# Designing a minibinder against ribosome-binding factor A

Ribosome-binding factor A is a bacterial protein that helps the small ribosomal subunit mature. The site in question spans a beta sheet, a connecting loop and a helix that mixes leucines with charged residues.

Target sequence: MVTGGGKRATRVAELLREQIALILLHKSHDPRLKGLTVTGVEMSPDLKQARVFYLLREGADGEQVRTALKKALGFIKQELAREHLLRVMPEFFFLPDTGLDKAARLEELLHSLEVPESEKEPKG

Starting binder: SNPDMANMSEEEASEYYSRRRYAAYIRMRIRQTRALINSGKYSERVVANYKLKLRVLLAALREAEQ

Predicted starting complex, target first:
């Protein structure tokens, strides 16, 4: 994953992340995809598979988003093809990013260690 | 195989990616906590509390990175 052979896959992944985010923001009319954040893309080294990781907006229904992305896949591929960014269109897999959930649990633990606010009065 | 994604299920790939993002979050929090400890702005008791949080953060990072 850190070899010189991965530099092209990394560059393509960064480009795809940006382009998919723009397509979803500006060209999708599906309200279920409103507010969705594309947090990253991971490419296979042969560039034939792309995993697109996404974060749901607060309150979104994960099943509805999954369904909407499945239905939007053909449209997303068509828009990407217009950009001429890829020699071969990869197979796309849309997967949730749960890193913020892990971070939230960590912050709860850290918060349980807090001293009262009156004791955290910096000078000035 | 070299690519971690080649032989992963969707659940495994989601977890692998999510753990990497979590580790990045922890590193940011470590930097912030060290800055608070080194700021010179807080009492000995508050600094000790930040050092406790730093130990928790370092342990969490080790777990996230295996």
């Amino acid at each position: 994953m850190v070899t010189g052979g991965g530099k092209r896959a990394t560059r393509v992944a960064e480009l795809l992340r940006e382009q998919i985010a723009l397509i979803l923001l500006h060209k999708s009319h599906d309200p279920r995809l409103k507010g969705l954040t594309v947090t990253g893309v991971e490419m296979s080294p042969d560039l034939k598979q792309a995993r697109v990781f996404y974060l749901l907006r607060e309150g979104a229904d994960g099943e509805q988003v999954r369904t909407a992305l499945k239905k939007a896949l053909g449209f997303i591929k068509q828009e990407l093809a217009r950009e001429h960014l890829l020699r071969v269109m990869p197979e796309f897999f849309f997967l949730p990013d749960t890193g913020l959930d892990k971070a939230a649990r960590l912050e709860e633990l850290l918060h349980s260690l807090e001293v009262p606010e009156s004791e955290k009065e910096p000078k000035g | 195989s070299n690519p971690d994604m080649a032989n992963m299920s969707e659940e495994e790939a989601s977890e692998y990616y999510s753990r990497r993002r979590y580790a990045a979050y922890i590193r940011m929090r470590i930097r912030q906590t060290r800055a608070l400890i080194n700021s010179g702005k807080y009492s000995e008791r508050v600094v000790a509390n930040y050092k406790l949080k730093l130990r928790v953060l370092l342990a969490a990072l080790r777990e996230a990175e295996q």

The binder has 66 residues. Its first helix runs from the target's sheet, around Glu42, Arg51 and Phe53, past Asp97 to Glu107, while its second meets the target's Leu109, Leu110 and Leu113. All structures and binding effects here are computed, not measured. Each trial adds mutations to the best design so far, called the template, and is compared with it.

## Trial 1: Y17E

Is predicted binding lower or higher after Y17E? Lower, so the template stays.

Tyr17, in the binder's first helix, packs against the target's Glu42, Phe53 and Asp97 and hydrogen-bonds to the Thr39 backbone. Glutamate still touches Phe53 and gains a salt bridge to Arg51, but it gives up that hydrogen bond and sits close to the like-charged Glu42. Repulsion and the loss of the ring probably outweigh the new bridge.

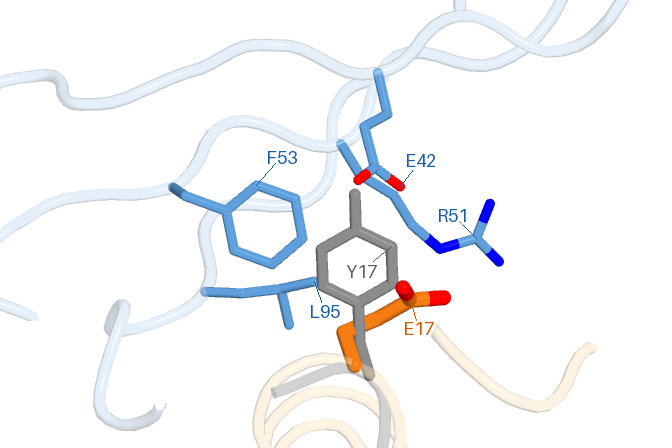
Y17E near target Glu42, Arg51 and Phe53, with the old binder overlaid on the new pose; close-ups show old side chains in gray, new ones in orange and target residues in blue. The close-ups each come from a single predicted structure, whose polar contacts are dashed; the text counts only contacts that most of the models share.

## Trial 2: A6S + M28R

Does A6S + M28R hurt or help predicted binding? It helps, and both mutations enter the template.

Ala6, in the binder's opening loop, only grazes the target's Arg51, and Ser6 has no lasting contact. Position 28, in the first helix, has none before or after. Elsewhere, the binder's Met5 moves from the target's Glu42 and Arg51 to the hydrophobic Phe93 and Leu95. The benefit looks indirect and cannot be assigned to either mutation.

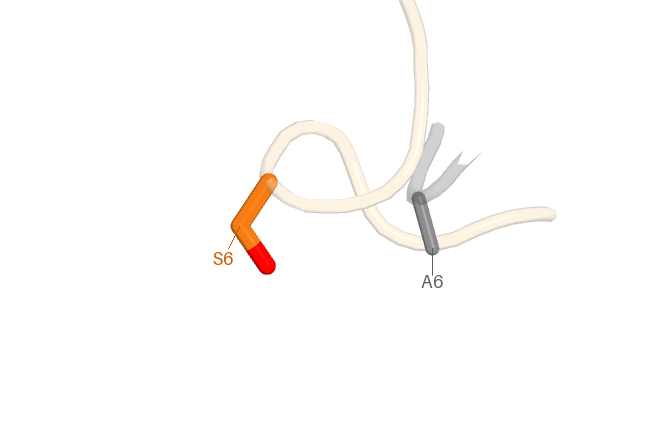
A6S, with the old binder overlaid on the new pose and no target residue near enough to show.

## Trial 3: Y17L + Y22M

What happens to binding with Y17L + Y22M? It is predicted to be badly impaired, and the pair is dropped.

In the template, Tyr17 lies on the target's Arg51, Phe53 and Leu95, and Tyr22 on Lys102, Ala103 and Leu106. The variant cannot be placed reliably, so its contacts are unknown. Removing two broad rings may cost the first helix too much packing, though either change could dominate.

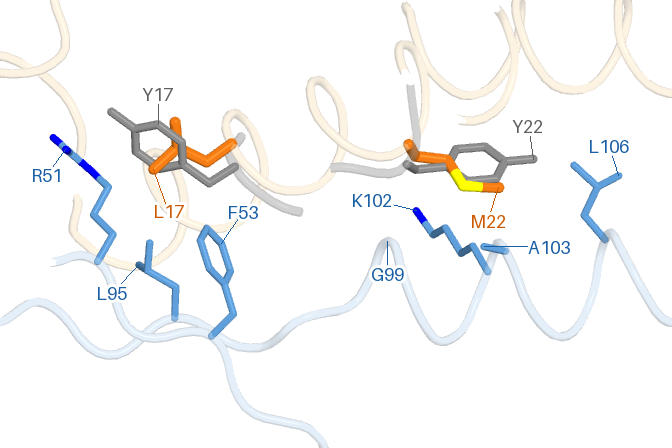
Y17L + Y22M with target Arg51, Phe53, Leu95, Lys102, Ala103 and Leu106.

## Trial 4: R21L + R29K

Does R21L + R29K improve predicted binding? No, it makes it far worse, and the template stands.

Both arginines project from the binder's first helix toward target acids: Arg21 pairs with Glu42 and Asp97, and Arg29 with Glu107. Lysine keeps a positive charge while leucine cannot form a salt bridge, which makes R21L the likelier culprit. With no trustworthy pose and two mutations, that remains an inference.

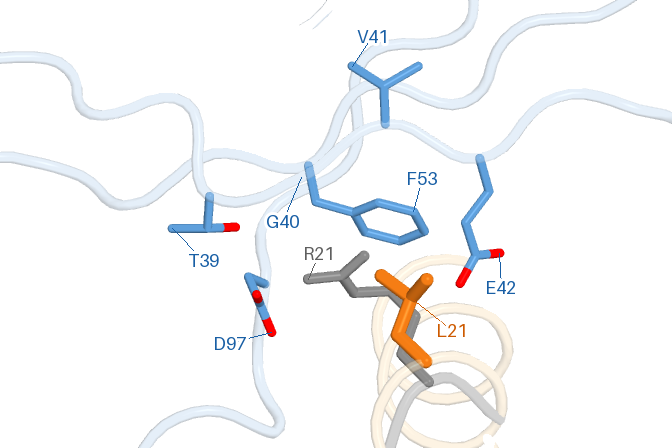
R21L near target Glu42, Phe53 and Asp97, with the variant overlaid on the template's pose.

## Trial 5: R21N + V46Y

Does R21N + V46Y leave the binder better or worse off? Worse, by prediction, so neither is kept.

Asn21 hydrogen-bonds to the target's Asp97, but the short, neutral side chain lacks arginine's salt bridges and its packing on Phe53. In the second helix, Tyr46 rests on the target's Val115 and Lys120, which valine only brushed. The pose also shifts. The added packing apparently fails to make up for the lost charge.

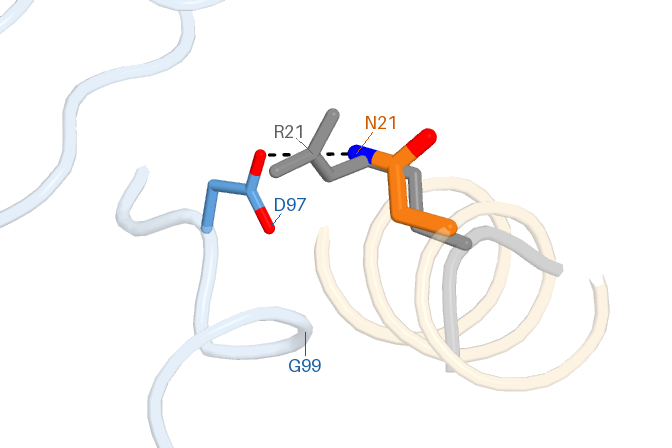
R21N near target Asp97 and Gly99, with the old binder overlaid on the new pose.

## Trial 6: E10H + K53D

Is it true that E10H + K53D strengthens binding? No, predicted binding gets much weaker, and both are discarded.

The binder's Glu10, early in the first helix, forms salt bridges with the target's Arg66 and Lys70. Lys53, in the second, lies across the target's Leu110 and Leu113. No dependable pose emerges for the variant. Histidine removes the negative charge, and aspartate brings a short, charged group to the leucines, so either could be responsible.

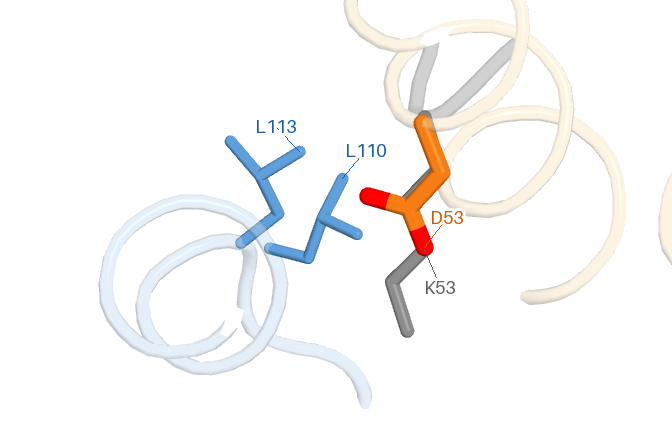
K53D beside target Leu110 and Leu113, with the variant overlaid on the template's pose.

## Trial 7: Y22L

Does Y22L lower or raise predicted binding? It raises it, and Leu22 joins the template.

Leucine keeps tyrosine's packing on the target's Lys102 and Ala103 but no longer reaches Leu106. A distant backbone hydrogen bond also appears, between binder Lys41 and target Lys123. A compact side chain that favors helices may fit here more comfortably. Position 22 evidently needs no ring, which turns suspicion in trial 3 toward Y17L, although methionine is untested alone.

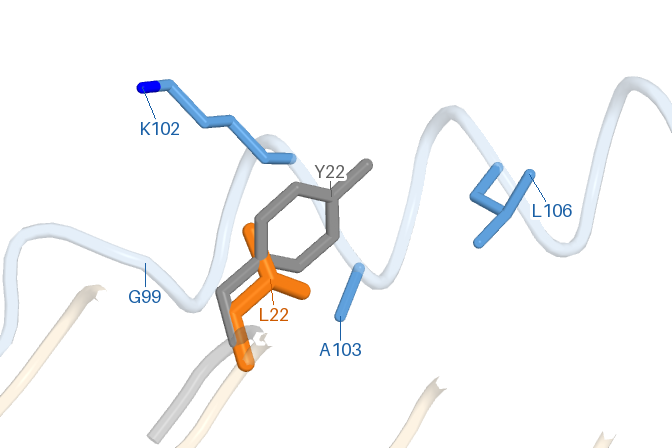
Y22L with target Gly99, Lys102, Ala103 and Leu106.

## Trial 8: M8I

Is M8I expected to hurt or help binding? It hurts, so methionine stays.

Neither side chain has a stable target contact from this spot in the binder's opening loop. Yet the nearby Met5 and Ala13 both lose their packing on the target's Leu95. Branched isoleucine may change how the loop settles, disturbing its neighbors.

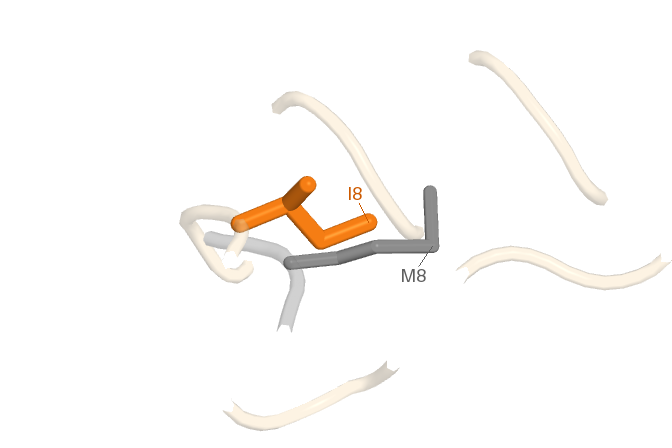
M8I, with no target residue near enough to show.

## Trial 9: M8I + V46T

How does M8I + V46T affect binding? The prediction is impaired binding, leaving the template unchanged.

Ile8 again makes no lasting contact, and the binder's Ala13 again leaves the target's Leu95. Val46 packs against the target's Glu119, a contact that the similarly sized but more polar threonine loses. Since M8I is unfavorable alone, this says little about V46T.

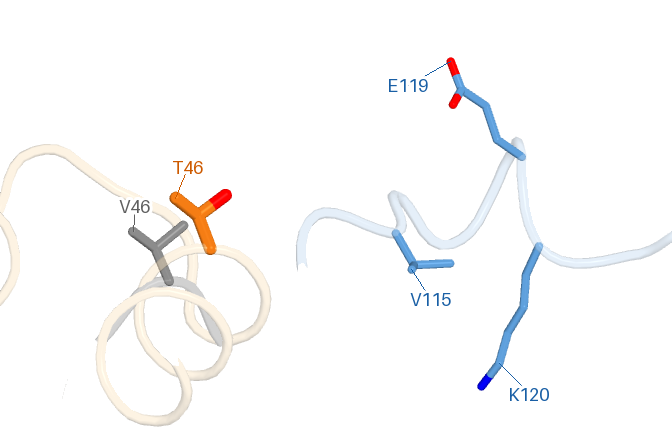
V46T with target Val115, Glu119 and Lys120.

## Trial 10: Y17R + Y25R

Does Y17R + Y25R improve binding? No, it is predicted to be far worse, and neither carries forward.

The binder's Tyr17 covers part of the target's sheet, while Tyr25 packs on Ala103 and Glu107 and hydrogen-bonds to the latter. The variant's placement is too uncertain to read contacts from. Arginine might seem to suit Glu107, but it is flexible and lacks tyrosine's ring, and at position 17 it could repel the target's Arg51.

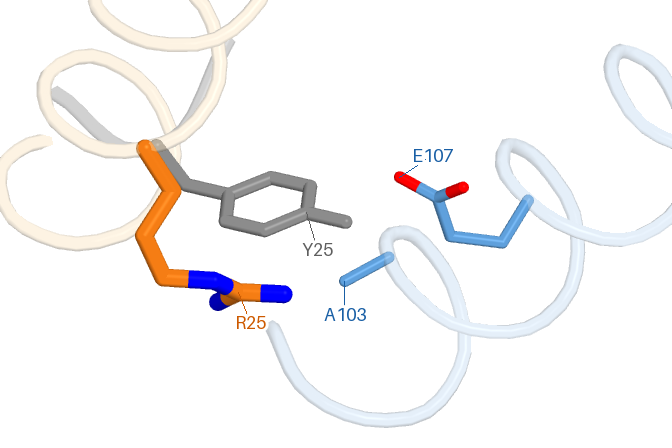
Y25R near target Ala103 and Glu107, with the variant overlaid on the template's pose.

## Trial 11: A24F + Y25H

Is predicted binding better or worse with A24F + Y25H? Much worse, so the template holds.

His25 preserves tyrosine's packing on the target's Ala103 and Glu107, and even the hydrogen bond. Position 24 has no persistent contact as either residue. Farther along the helix, however, the binder's Ser14 and Ser18 lose their hydrogen bonds to the backbone of target Pro96 and Thr98. The helix may be seated less well, but the local contacts don't explain so large a drop.

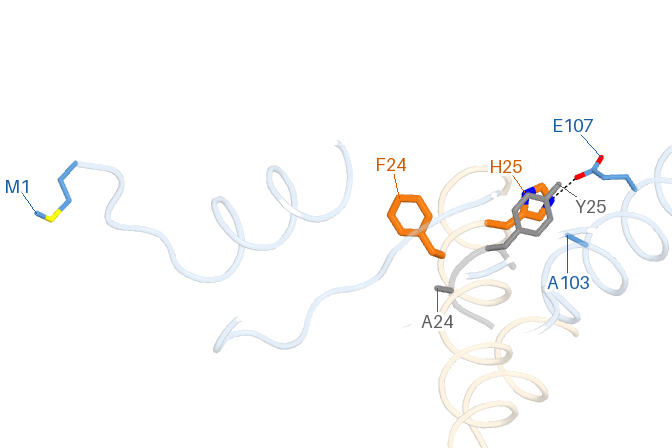
A24F + Y25H with target Met1, Ala103 and Glu107.

## Trial 12: E10A + Y25F

True or false: does E10A + Y25F strengthen predicted binding? False; it weakens, and the pair is set aside.

Phe25 keeps the packing on the target's Ala103 and Glu107, but without a hydroxyl it cannot hydrogen-bond to Glu107. Ala10 loses the salt bridges to the target's Arg66 and Lys70. Each mutation removes a polar link, so their shares cannot be separated.

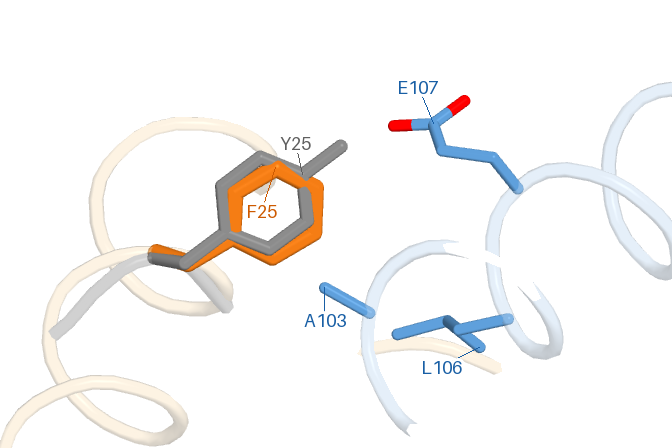
Y25F with target Ala103, Leu106 and Glu107.

## Trial 13: E10L + A24E

Is binding expected to be lower or higher after E10L + A24E? Lower, and neither mutation is retained.

Leu10 trades glutamate's salt bridges for packing on the target's Arg51, Phe93 and Leu95. Meanwhile the binder's Met5 leaves Phe93 and Leu95, so leucine may simply replace one hydrophobic contact with another. Glu24, like alanine, has no regular target partner, though an indirect effect is possible.

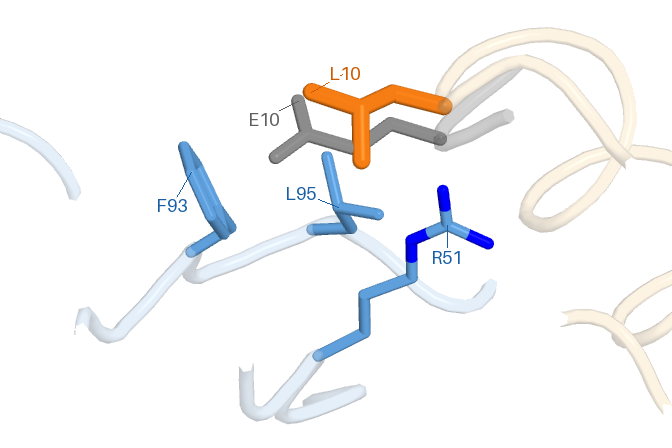
E10L near target Arg51, Phe93 and Leu95, with the old binder overlaid on the new pose.

## Trial 14: E10L + K53I

Does E10L + K53I hurt or help? It hurts predicted binding, so the template remains.

Leu10 again takes over the target's Phe93 and Leu95 from the binder's Met5. The binder's Lys53 lays its long carbon chain over target Leu110 and Leu113 and ends in a salt bridge to Glu114, whereas isoleucine hardly reaches any of them. Length seems to matter here, although K53I is not isolated.

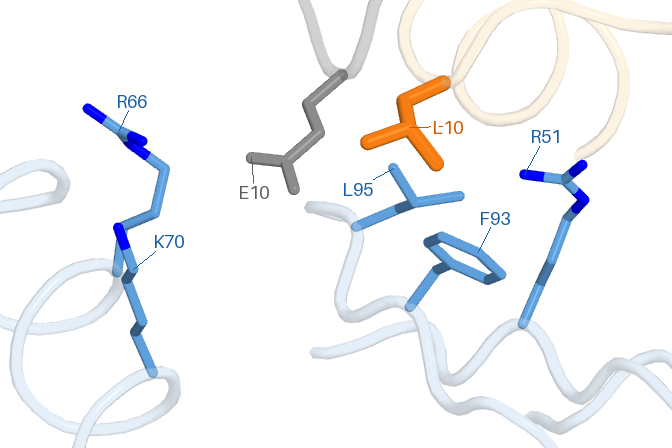
E10L with target Arg51, Arg66, Lys70, Phe93 and Leu95.

## Trial 15: D4S + Y16R

What does D4S + Y16R do to binding? It is predicted to improve, and both join the template.

Neither position, one in the opening loop and one in the first helix, holds a target contact before or after. The pose shifts: the binder's Glu15 gains a salt bridge to target Lys102, and Glu10 packs on Leu95 while losing its bridge to Arg66. Met5 leaves Phe93 and Leu95. The gain may come from this reseating or from the more positive overall charge, and neither mutation can claim it alone.

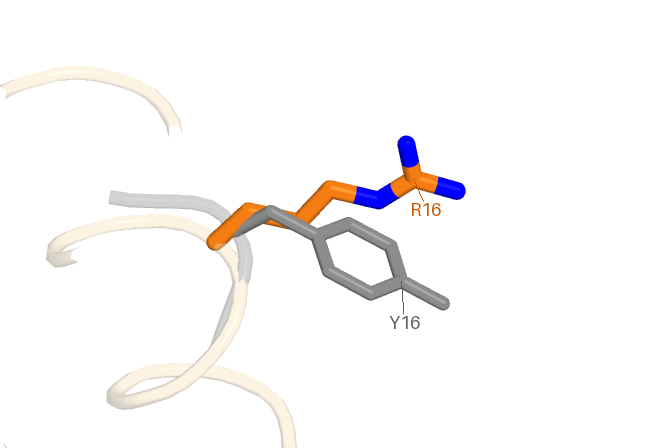
Y16R, with the old binder overlaid on the new pose and no target residue near enough to show.

## Trial 16: R21N + Y25R

Does R21N + Y25R improve predicted binding? No, it falls sharply, and both are rejected.

The binder's Arg21 packs on the target's Thr39 and forms a salt bridge with Asp97, which Asn21 only skims. Arg25 makes glancing contact with the target's Leu100 and Ala103, losing tyrosine's packing and hydrogen bond at Glu107. It forms no salt bridge there, so a nearby opposite charge is no guarantee of pairing.

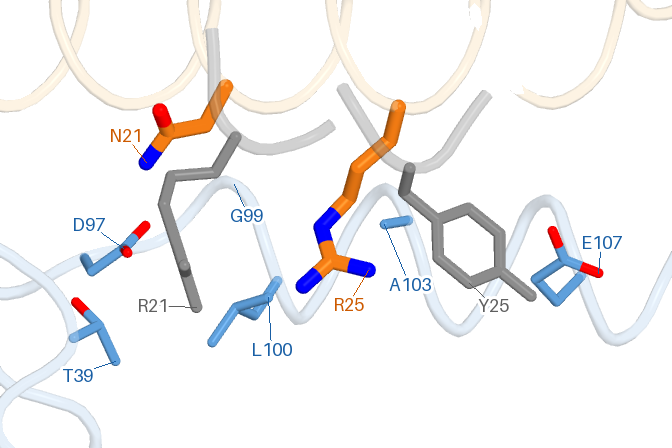
R21N + Y25R with target Thr39, Asp97, Leu100, Ala103 and Glu107.

## What this target wants

The best design comes from trial 15 and carries D4S + A6S + Y16R + Y22L + M28R. Its predicted binding is far better than the starting binder's, and its interface is modelled with confidence.

Final binder: SNPSMSNMSEEEASERYSRRRLAAYIRRRIRQTRALINSGKYSERVVANYKLKLRVLLAALREAEQ

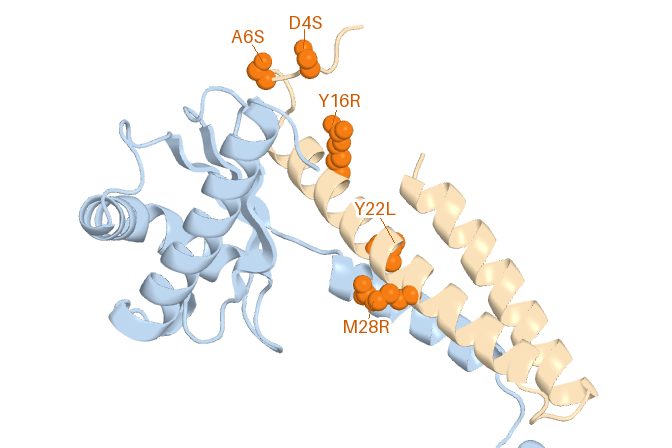
The final complex, with the target in pale blue, the binder in pale orange and side chains that differ from the start as orange spheres.

On the binder's first helix, the predictions favor tyrosines at 17 and 25, each combining ring packing with a hydrogen bond, to the target's Thr39 backbone and Glu107 respectively. They favor leucine over tyrosine at 22, and arginine at 21 facing the target's Asp97. In the final model, the binder's Arg20, Arg29 and Glu15 pair with target Glu42, Glu107 and Lys102, while small polar Ser14 and Ser18 bond to the backbone of Pro96 and Thr98.

On the second helix, the binder's hydrophobic Leu52, Val56, Leu57 and Ala60 cover the target's leucines at 106, 109, 110 and 113. The long binder Lys53 supplies both packing and a salt bridge to target Glu114.

The clearest things to avoid, each predicted to be unfavorable alone, are glutamate at binder position 17 and isoleucine at 8. Replacing the binder's Glu10, Arg21, Tyr25 or Lys53 also lowers predicted binding every time, though always alongside another mutation. Finally, the predictions reward looking beyond the contact surface: of the mutations kept, only Y22L directly engages the target.